Client: The target is the UPF0102 protein CSA52_01955 from Pseudomonadota: MRRKGQEAEGIAESFLIEAGLSPIKRNYYCKCGEIDLIMSDKESLVFVEVRFRNNTDHGTPLESITSSKQRKIIRAAKNYLTRYHLWDRQCRIDAIGIDKKKDGSLHFDWQKNAICE

The starting nanobody, numbered sequentially along its chain, is: EVQLVESGGGLVQAGESLRLSCAASGSLGRNYQAGWYRQPPGKQREGVAAIPFRDETIYAESVKGRFAISKANAKNTVYLQMNSLRPEDTAVYYCKVLKRGDYYWGQGTQVTVSS

Co-folded model of the target and the binder:
Amino acid sequence: MRRKGQEAEGIAESFLIEAGLSPIKRNYYCKCGEIDLIMSDKESLVFVEVRFRNNTDHGTPLESITSSKQRKIIRAAKNYLTRYHLWDRQCRIDAIGIDKKKDGSLHFDWQKNAICE
Amino acid sequence: EVQLVESGGGLVQAGESLRLSCAASGSLGRNYQAGWYRQPPGKQREGVAAIPFRDETIYAESVKGRFAISKANAKNTVYLQMNSLRPEDTAVYYCKVLKRGDYYWGQGTQVTVSS
């Protein structure tokens, strides 16, 4: 189970690196939740929620993150900022959806600031 | 363009309370990061309290349990309630807002706590 999620996170990380972000950490885990990827975008810390869909030609938009999941992500990000003394840094929470089509190709839907409204 | 104005500072005795206000000249909405920072005499500016995400709060260990940061979005104002003040809380206090990638800082308000 966890190894399949790590493959999706690796795919997302590579995409984001090519988009200009720098990797910091995968799979940050704390009592209150977890963060799939932590990246840097110049001066900003970027916490990334990765959603993988092994979908066919019926690709759909990245679904909204539930309120419960949003709270867990926010709390884990807060834990990270506190633990590493980074709460003074610019930060945001992004979501990236990965759809795998029948021909094996990948479609990426990257939503910056997915958890901010 | 947003301008921030801090108020509520002053001279108080140890153990007393103050409430700092940071009023924005324009609408902040709900999607912004807010924080309070302070510069003690002869020292570098340090973080005091922050709201990095919506209603989640972070505090410096030295003020945890004594200070409370909050937002009043309808008033475009960020507050810092400071209770049980100590002489070491003496500093110029600055409000910081981050909205849509832009930083906004206030000019600061002096807080002096006498023993």

What is the site like?

Consultant: It spans the target's helical I74, A77, K78, L81 and T82, strand residues F47 and C91 to I93, and loop residues W87 to Q90 and I115 to E117. All structures and outcomes here are predictions and may not reflect real binding.

Client: Tighter or looser binding after the binder replacements R30D, N31Y, F53M and Y103N?

Consultant: Looser, the prediction says. These touch all three binding loops, but neither the start nor this mutant docks convincingly, so contacts cannot explain it.

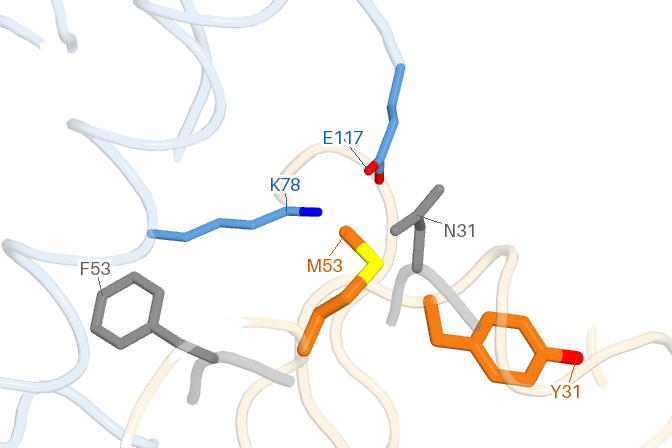
F53M and N31Y near target K78 and E117, with the old binder overlaid on the new pose, old side chains gray, new ones orange and target residues blue. These views use one predicted model apiece and draw its polar contacts as dashes; the text counts only contacts that most of the models share.

Client: Rate I58L with L98F: helps, hurts, or neutral?

Consultant: Predicted to hurt. Both positions, in CDR2 and CDR3, stay hydrophobic, and there is still no reliable pose to interpret.

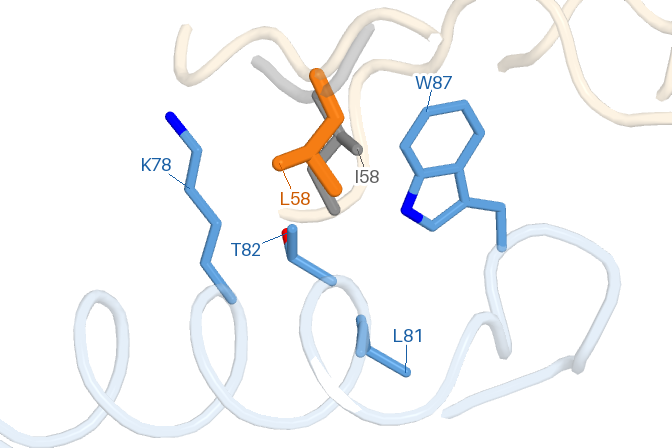
I58L beside target K78, L81, T82 and W87.

Client: Suppose N31W, E56D, T57Y and I58F were introduced. What would happen?

Consultant: Predicted binding weakens. Adding aromatic rings to CDR1 and CDR2 leaves the placement uncertain.

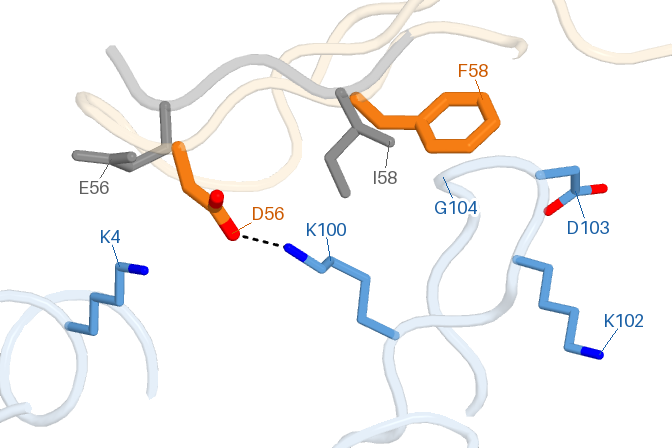
I58F and E56D near target K4, K100 and K102, with the old binder overlaid on the new pose.

Client: Do A50V, F53L, I58L and K96R make the binder stick better?

Consultant: No, modelled binding is worse. These conservative replacements also yield no trustworthy pose, so the start remains the best design so far.

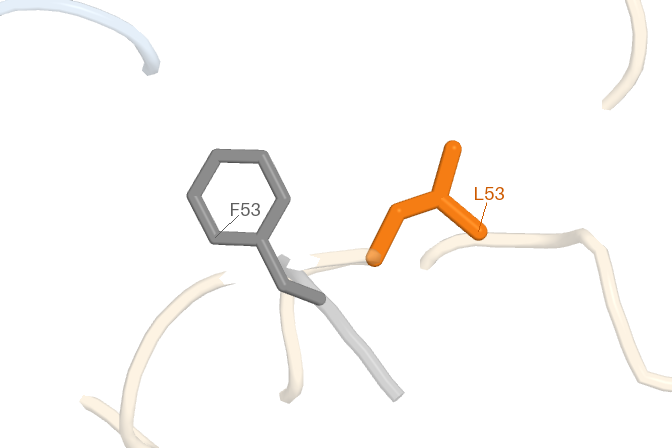
F53L, with the old binder overlaid on the new pose and no target residue close enough to draw.

Client: Tighter or looser after E56N alone?

Consultant: Neither, really, in the prediction. A pose does emerge, with the neutral N56 of CDR2 against the target's I74 and K78, but the replacement is not kept.

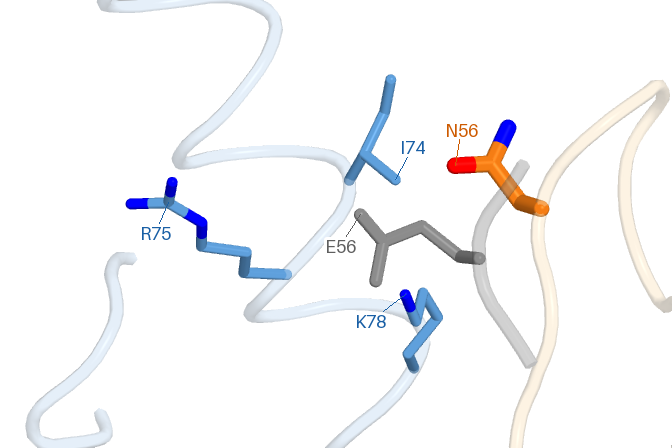
E56N beside target I74, R75 and K78.

Client: How would you rate P52V with R100G?

Consultant: They are predicted to help greatly, giving a new best design so far. The binder now docks with V52 in CDR2 against the target's L81 and C91, while G100 in CDR3 grazes Q90. Removing proline may free the backbone, and removing arginine may relieve crowding, but the pair shares the credit.

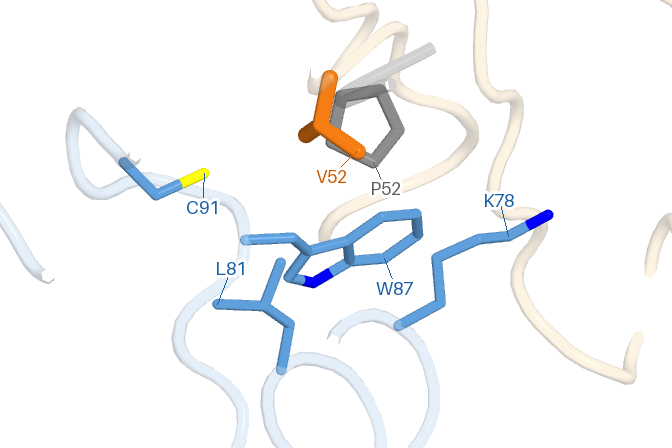
P52V among target K78, L81, W87 and C91.

Client: Suppose D55S were added to that design?

Consultant: Predicted binding improves, so it is carried forward. D55 has no steady contact, whereas S55 brushes the target's E117, and the binder's R54 gains packing on C116. Removing a negative charge near that acidic residue plausibly eases the approach.

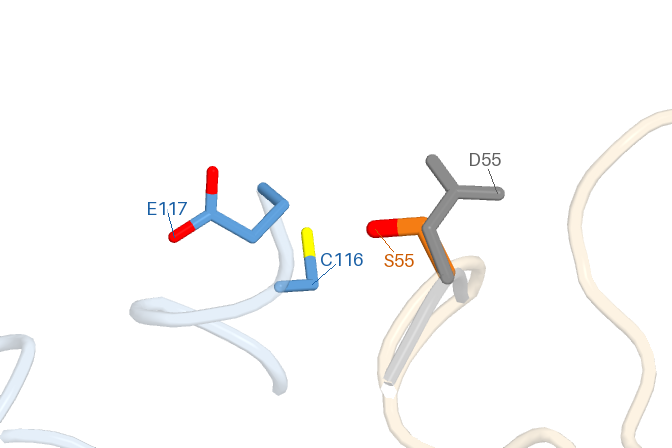
D55S beside target C116 and E117.

Client: Does it stick better with I58Y, Y59H, G100L and D102T?

Consultant: No, modelled binding is far worse, and the pose becomes unreliable. I58 had rested on the target's K78, L81 and W87, while the other three made only glancing contacts. Tyrosine may be too bulky at 58, though it is not tested alone.

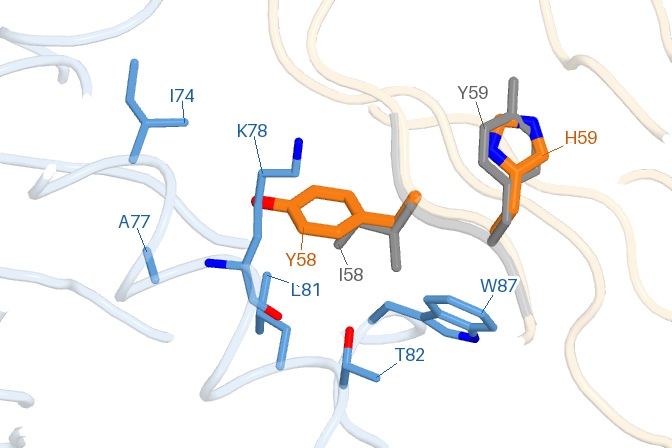
I58Y and Y59H overlaid on the earlier pose, near target K78, L81, T82 and W87.

Client: Tighter or looser after E56N with L98F?

Consultant: Neither is expected, and the pair is not kept. N56 still touches the target's I74 and K78, giving up a salt bridge to K78 but also a like charge near E117. F98 adds D88 to leucine's contacts with R89 and Q90, while the binder's G101 loses its backbone hydrogen bond to Q90. These trades may cancel.

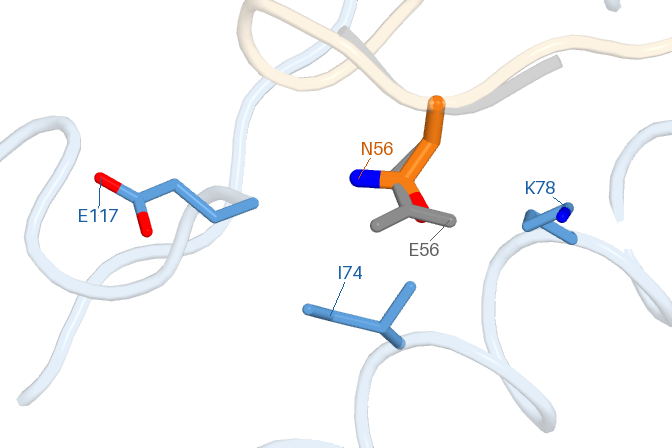
E56N beside target I74, K78 and E117.

Client: Rate I58L with L98F on this background: helps, hurts, or neutral?

Consultant: Hurts, by prediction. L58 keeps isoleucine's partners, but F98 reaches only the target's Q90, V52 leaves L81, and G101 loses its hydrogen bond. New contacts from the binder's N31, F53 and R54 apparently do not compensate. Since L98F was tolerated alongside E56N, leucine's different branching at 58 is a suspect.

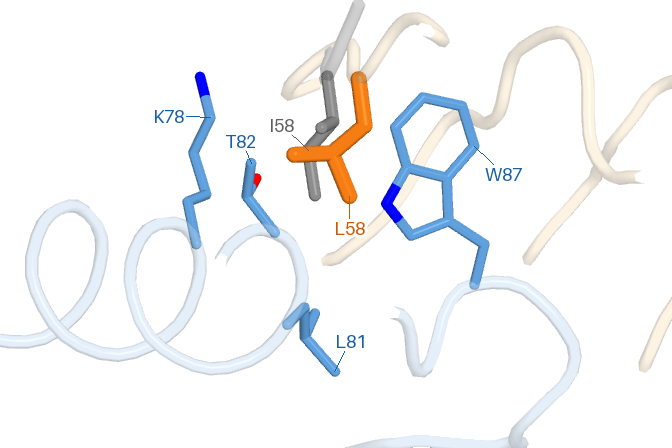
I58L beside target K78, L81, T82 and W87.

Client: What would happen with I58V and Y59G?

Consultant: Probably little change in predicted binding, and they are not kept. The shorter V58 loses the target's L81 but holds K78 and W87. G59 skims T82 and W87, and tyrosine had only skimmed W87, so that ring seems dispensable.

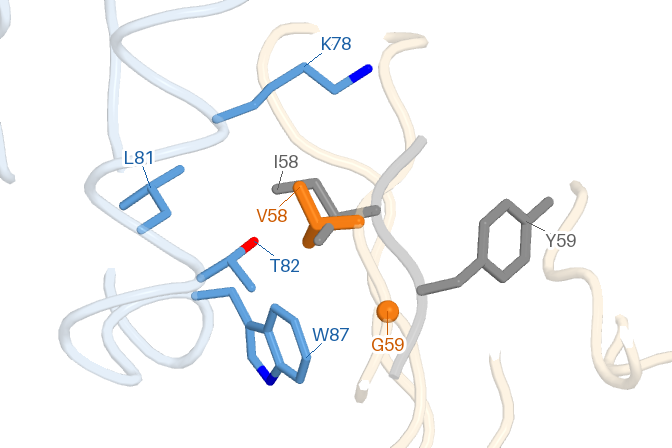
I58V and Y59G near target K78, L81, T82 and W87.

Client: Do L98A and G100R make it stick better?

Consultant: No, computed binding is far worse. A98 keeps the target's Q90 but loses R89, suggesting that this loop needs a larger side chain against it. The restored arginine may also cost something, despite its backbone hydrogen bond to Q90 and new contacts from the binder's N31 and R54.

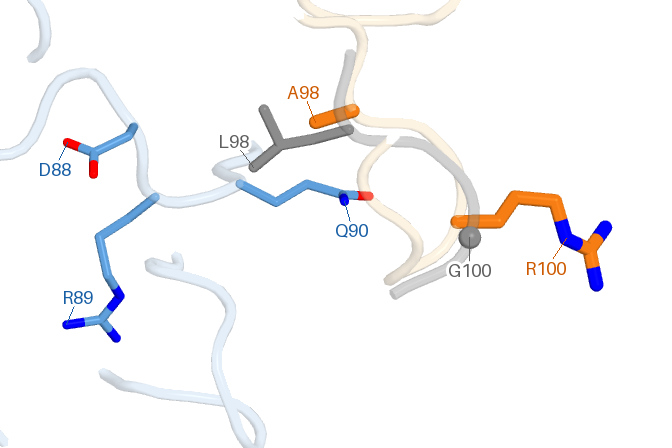
L98A and G100R beside target D88, R89 and Q90.

Client: Tighter or looser after R54G, E56N, L98F and Y103R?

Consultant: Tighter, as modelled, making this the best design so far. F98 covers the target's D88, R89 and Q90, and N56 keeps I74 without the salt bridge. G54 brushes C116 and E117, where arginine had packed on C116. The binder's F53 gains K78, although V52 loses L81 and G101 its hydrogen bond.

E56N with L98F was neutral, so R54G or Y103R probably contributes. Position 103 makes no steady contact either way, and glycine may let CDR2 settle differently.

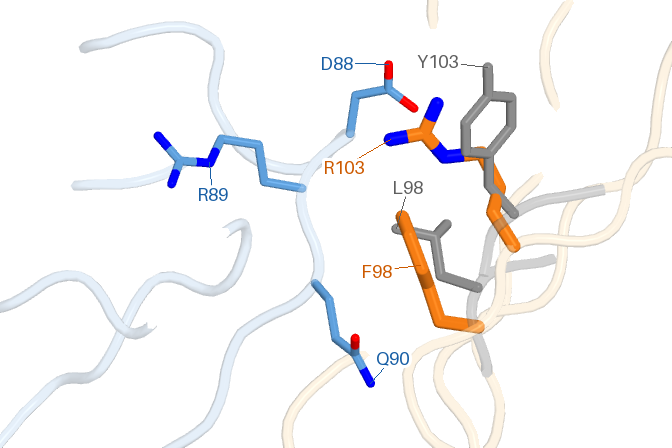
L98F and Y103R near target D88, R89 and Q90.

Client: Rate F53M: helps, hurts, or neutral?

Consultant: It is predicted to hurt. F53 nestles among the target's F47, A77, K78, L81, C91, R92 and I93, and makes a backbone-to-backbone hydrogen bond with E117. Methionine loses K78, L81, R92 and that bond, and the binder's A50 leaves W87. A broad, rigid ring seems to fill this largely hydrophobic pocket better than a flexible chain.

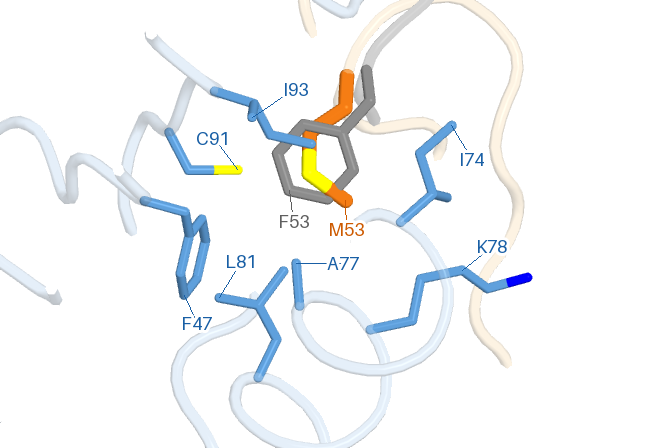
F53M among target F47, A77, K78, L81, C91 and I93.

Client: Suppose G54R, S55D, F98L and R103Q went in?

Consultant: Predicted binding weakens. R54 packs on the target's C116 again and V52 regains L81, but D55 has no steady contact, L98 holds only R89, and F53 loses its bond to E117. Position 103 still has no steady partner. This fits the earlier preference for serine at 55, without isolating it.

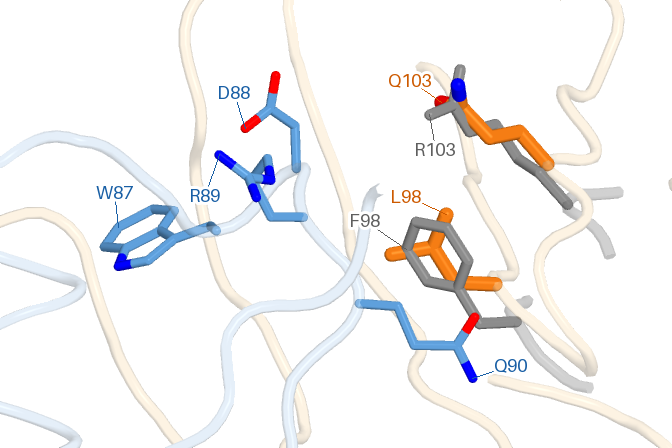
F98L and R103Q near target W87, D88, R89 and Q90.

Client: Would G54S with I58R make it stick better?

Consultant: No, modelled binding is far worse, with no dependable pose. Arginine would put a positive charge beside the target's K78 and on the hydrophobic L81 and W87, where isoleucine sat. That is a plausible cause, though losing glycine's flexibility near C116 and E117 could contribute.

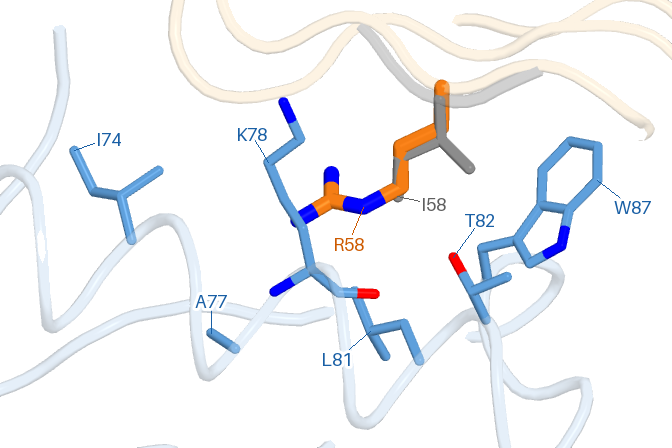
I58R overlaid on the earlier pose, near target K78, L81 and W87.

Client: Tighter or looser after F53L, N56E, T57D and K96N?

Consultant: Much looser, by prediction. L53 loses the target's F47, K78 and L81 and the bond to E117. N96 loses lysine's packing and hydrogen bond at D88, and F98 also leaves D88. D57 keeps threonine's backbone hydrogen bond to K78, while E56 restores both the K78 salt bridge and the like charge near E117. The losses at the pocket and D88 probably dominate, even though the binder's R103 now bonds to D88's backbone.

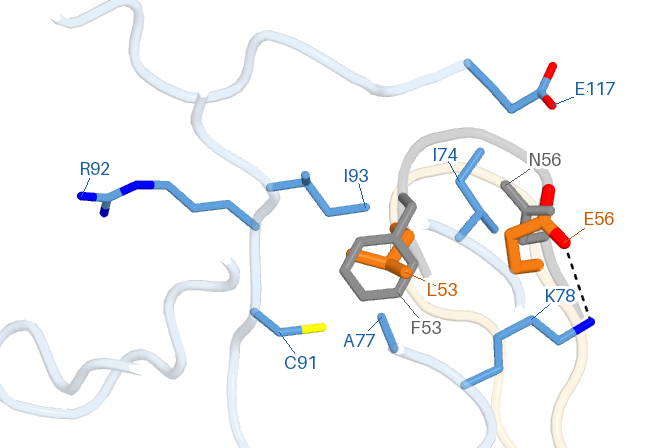
F53L and N56E near target I74, A77, K78, I93 and E117.

Client: Which design is best overall?

Consultant: The one carrying P52V, R54G, D55S, E56N, L98F, R100G and Y103R. Its modelled interface is confident, and its predicted binding is far better than the start's: EVQLVESGGGLVQAGESLRLSCAASGSLGRNYQAGWYRQPPGKQREGVAAIVFGSNTIYAESVKGRFAISKANAKNTVYLQMNSLRPEDTAVYYCKVFKGGDRYWGQGTQVTVSS

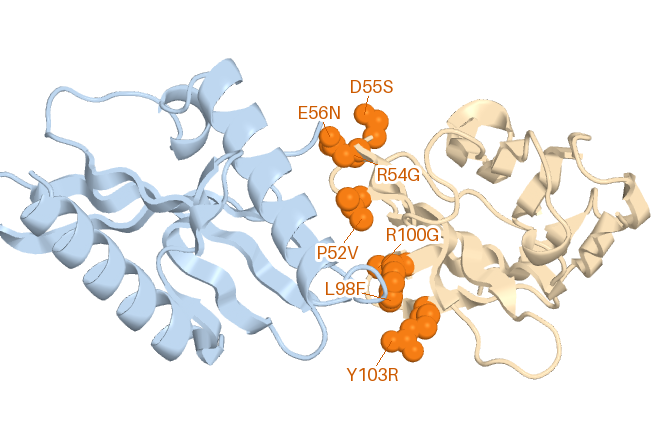
The final complex, with the target pale blue, the binder pale orange and side chains that differ from the start as orange spheres.

Client: What does this target want from a binder?

Consultant: The predictions favor a hydrophobic CDR2, with phenylalanine at 53 in the pocket around the target's F47, L81 and I93. Beside it, V52 meets C91, A50 meets W87, and isoleucine, or perhaps valine, at 58 lies against K78 and W87. Small, neutral residues suit 54 and 55, while N56 touches I74 and T57's backbone bonds to K78.

At the target's D88 to C91 stretch, they favor a large hydrophobic residue at 98 and lysine at 96, supported by the binder's Y37 on D88 and Q33 bonding to the backbone of R89 and C91.

They argue most directly against methionine at 53 and aspartate at 55. From combined replacements, they also caution against leucine at 53, leucine, aromatics or arginine at 58, alanine at 98, and bulk at 100.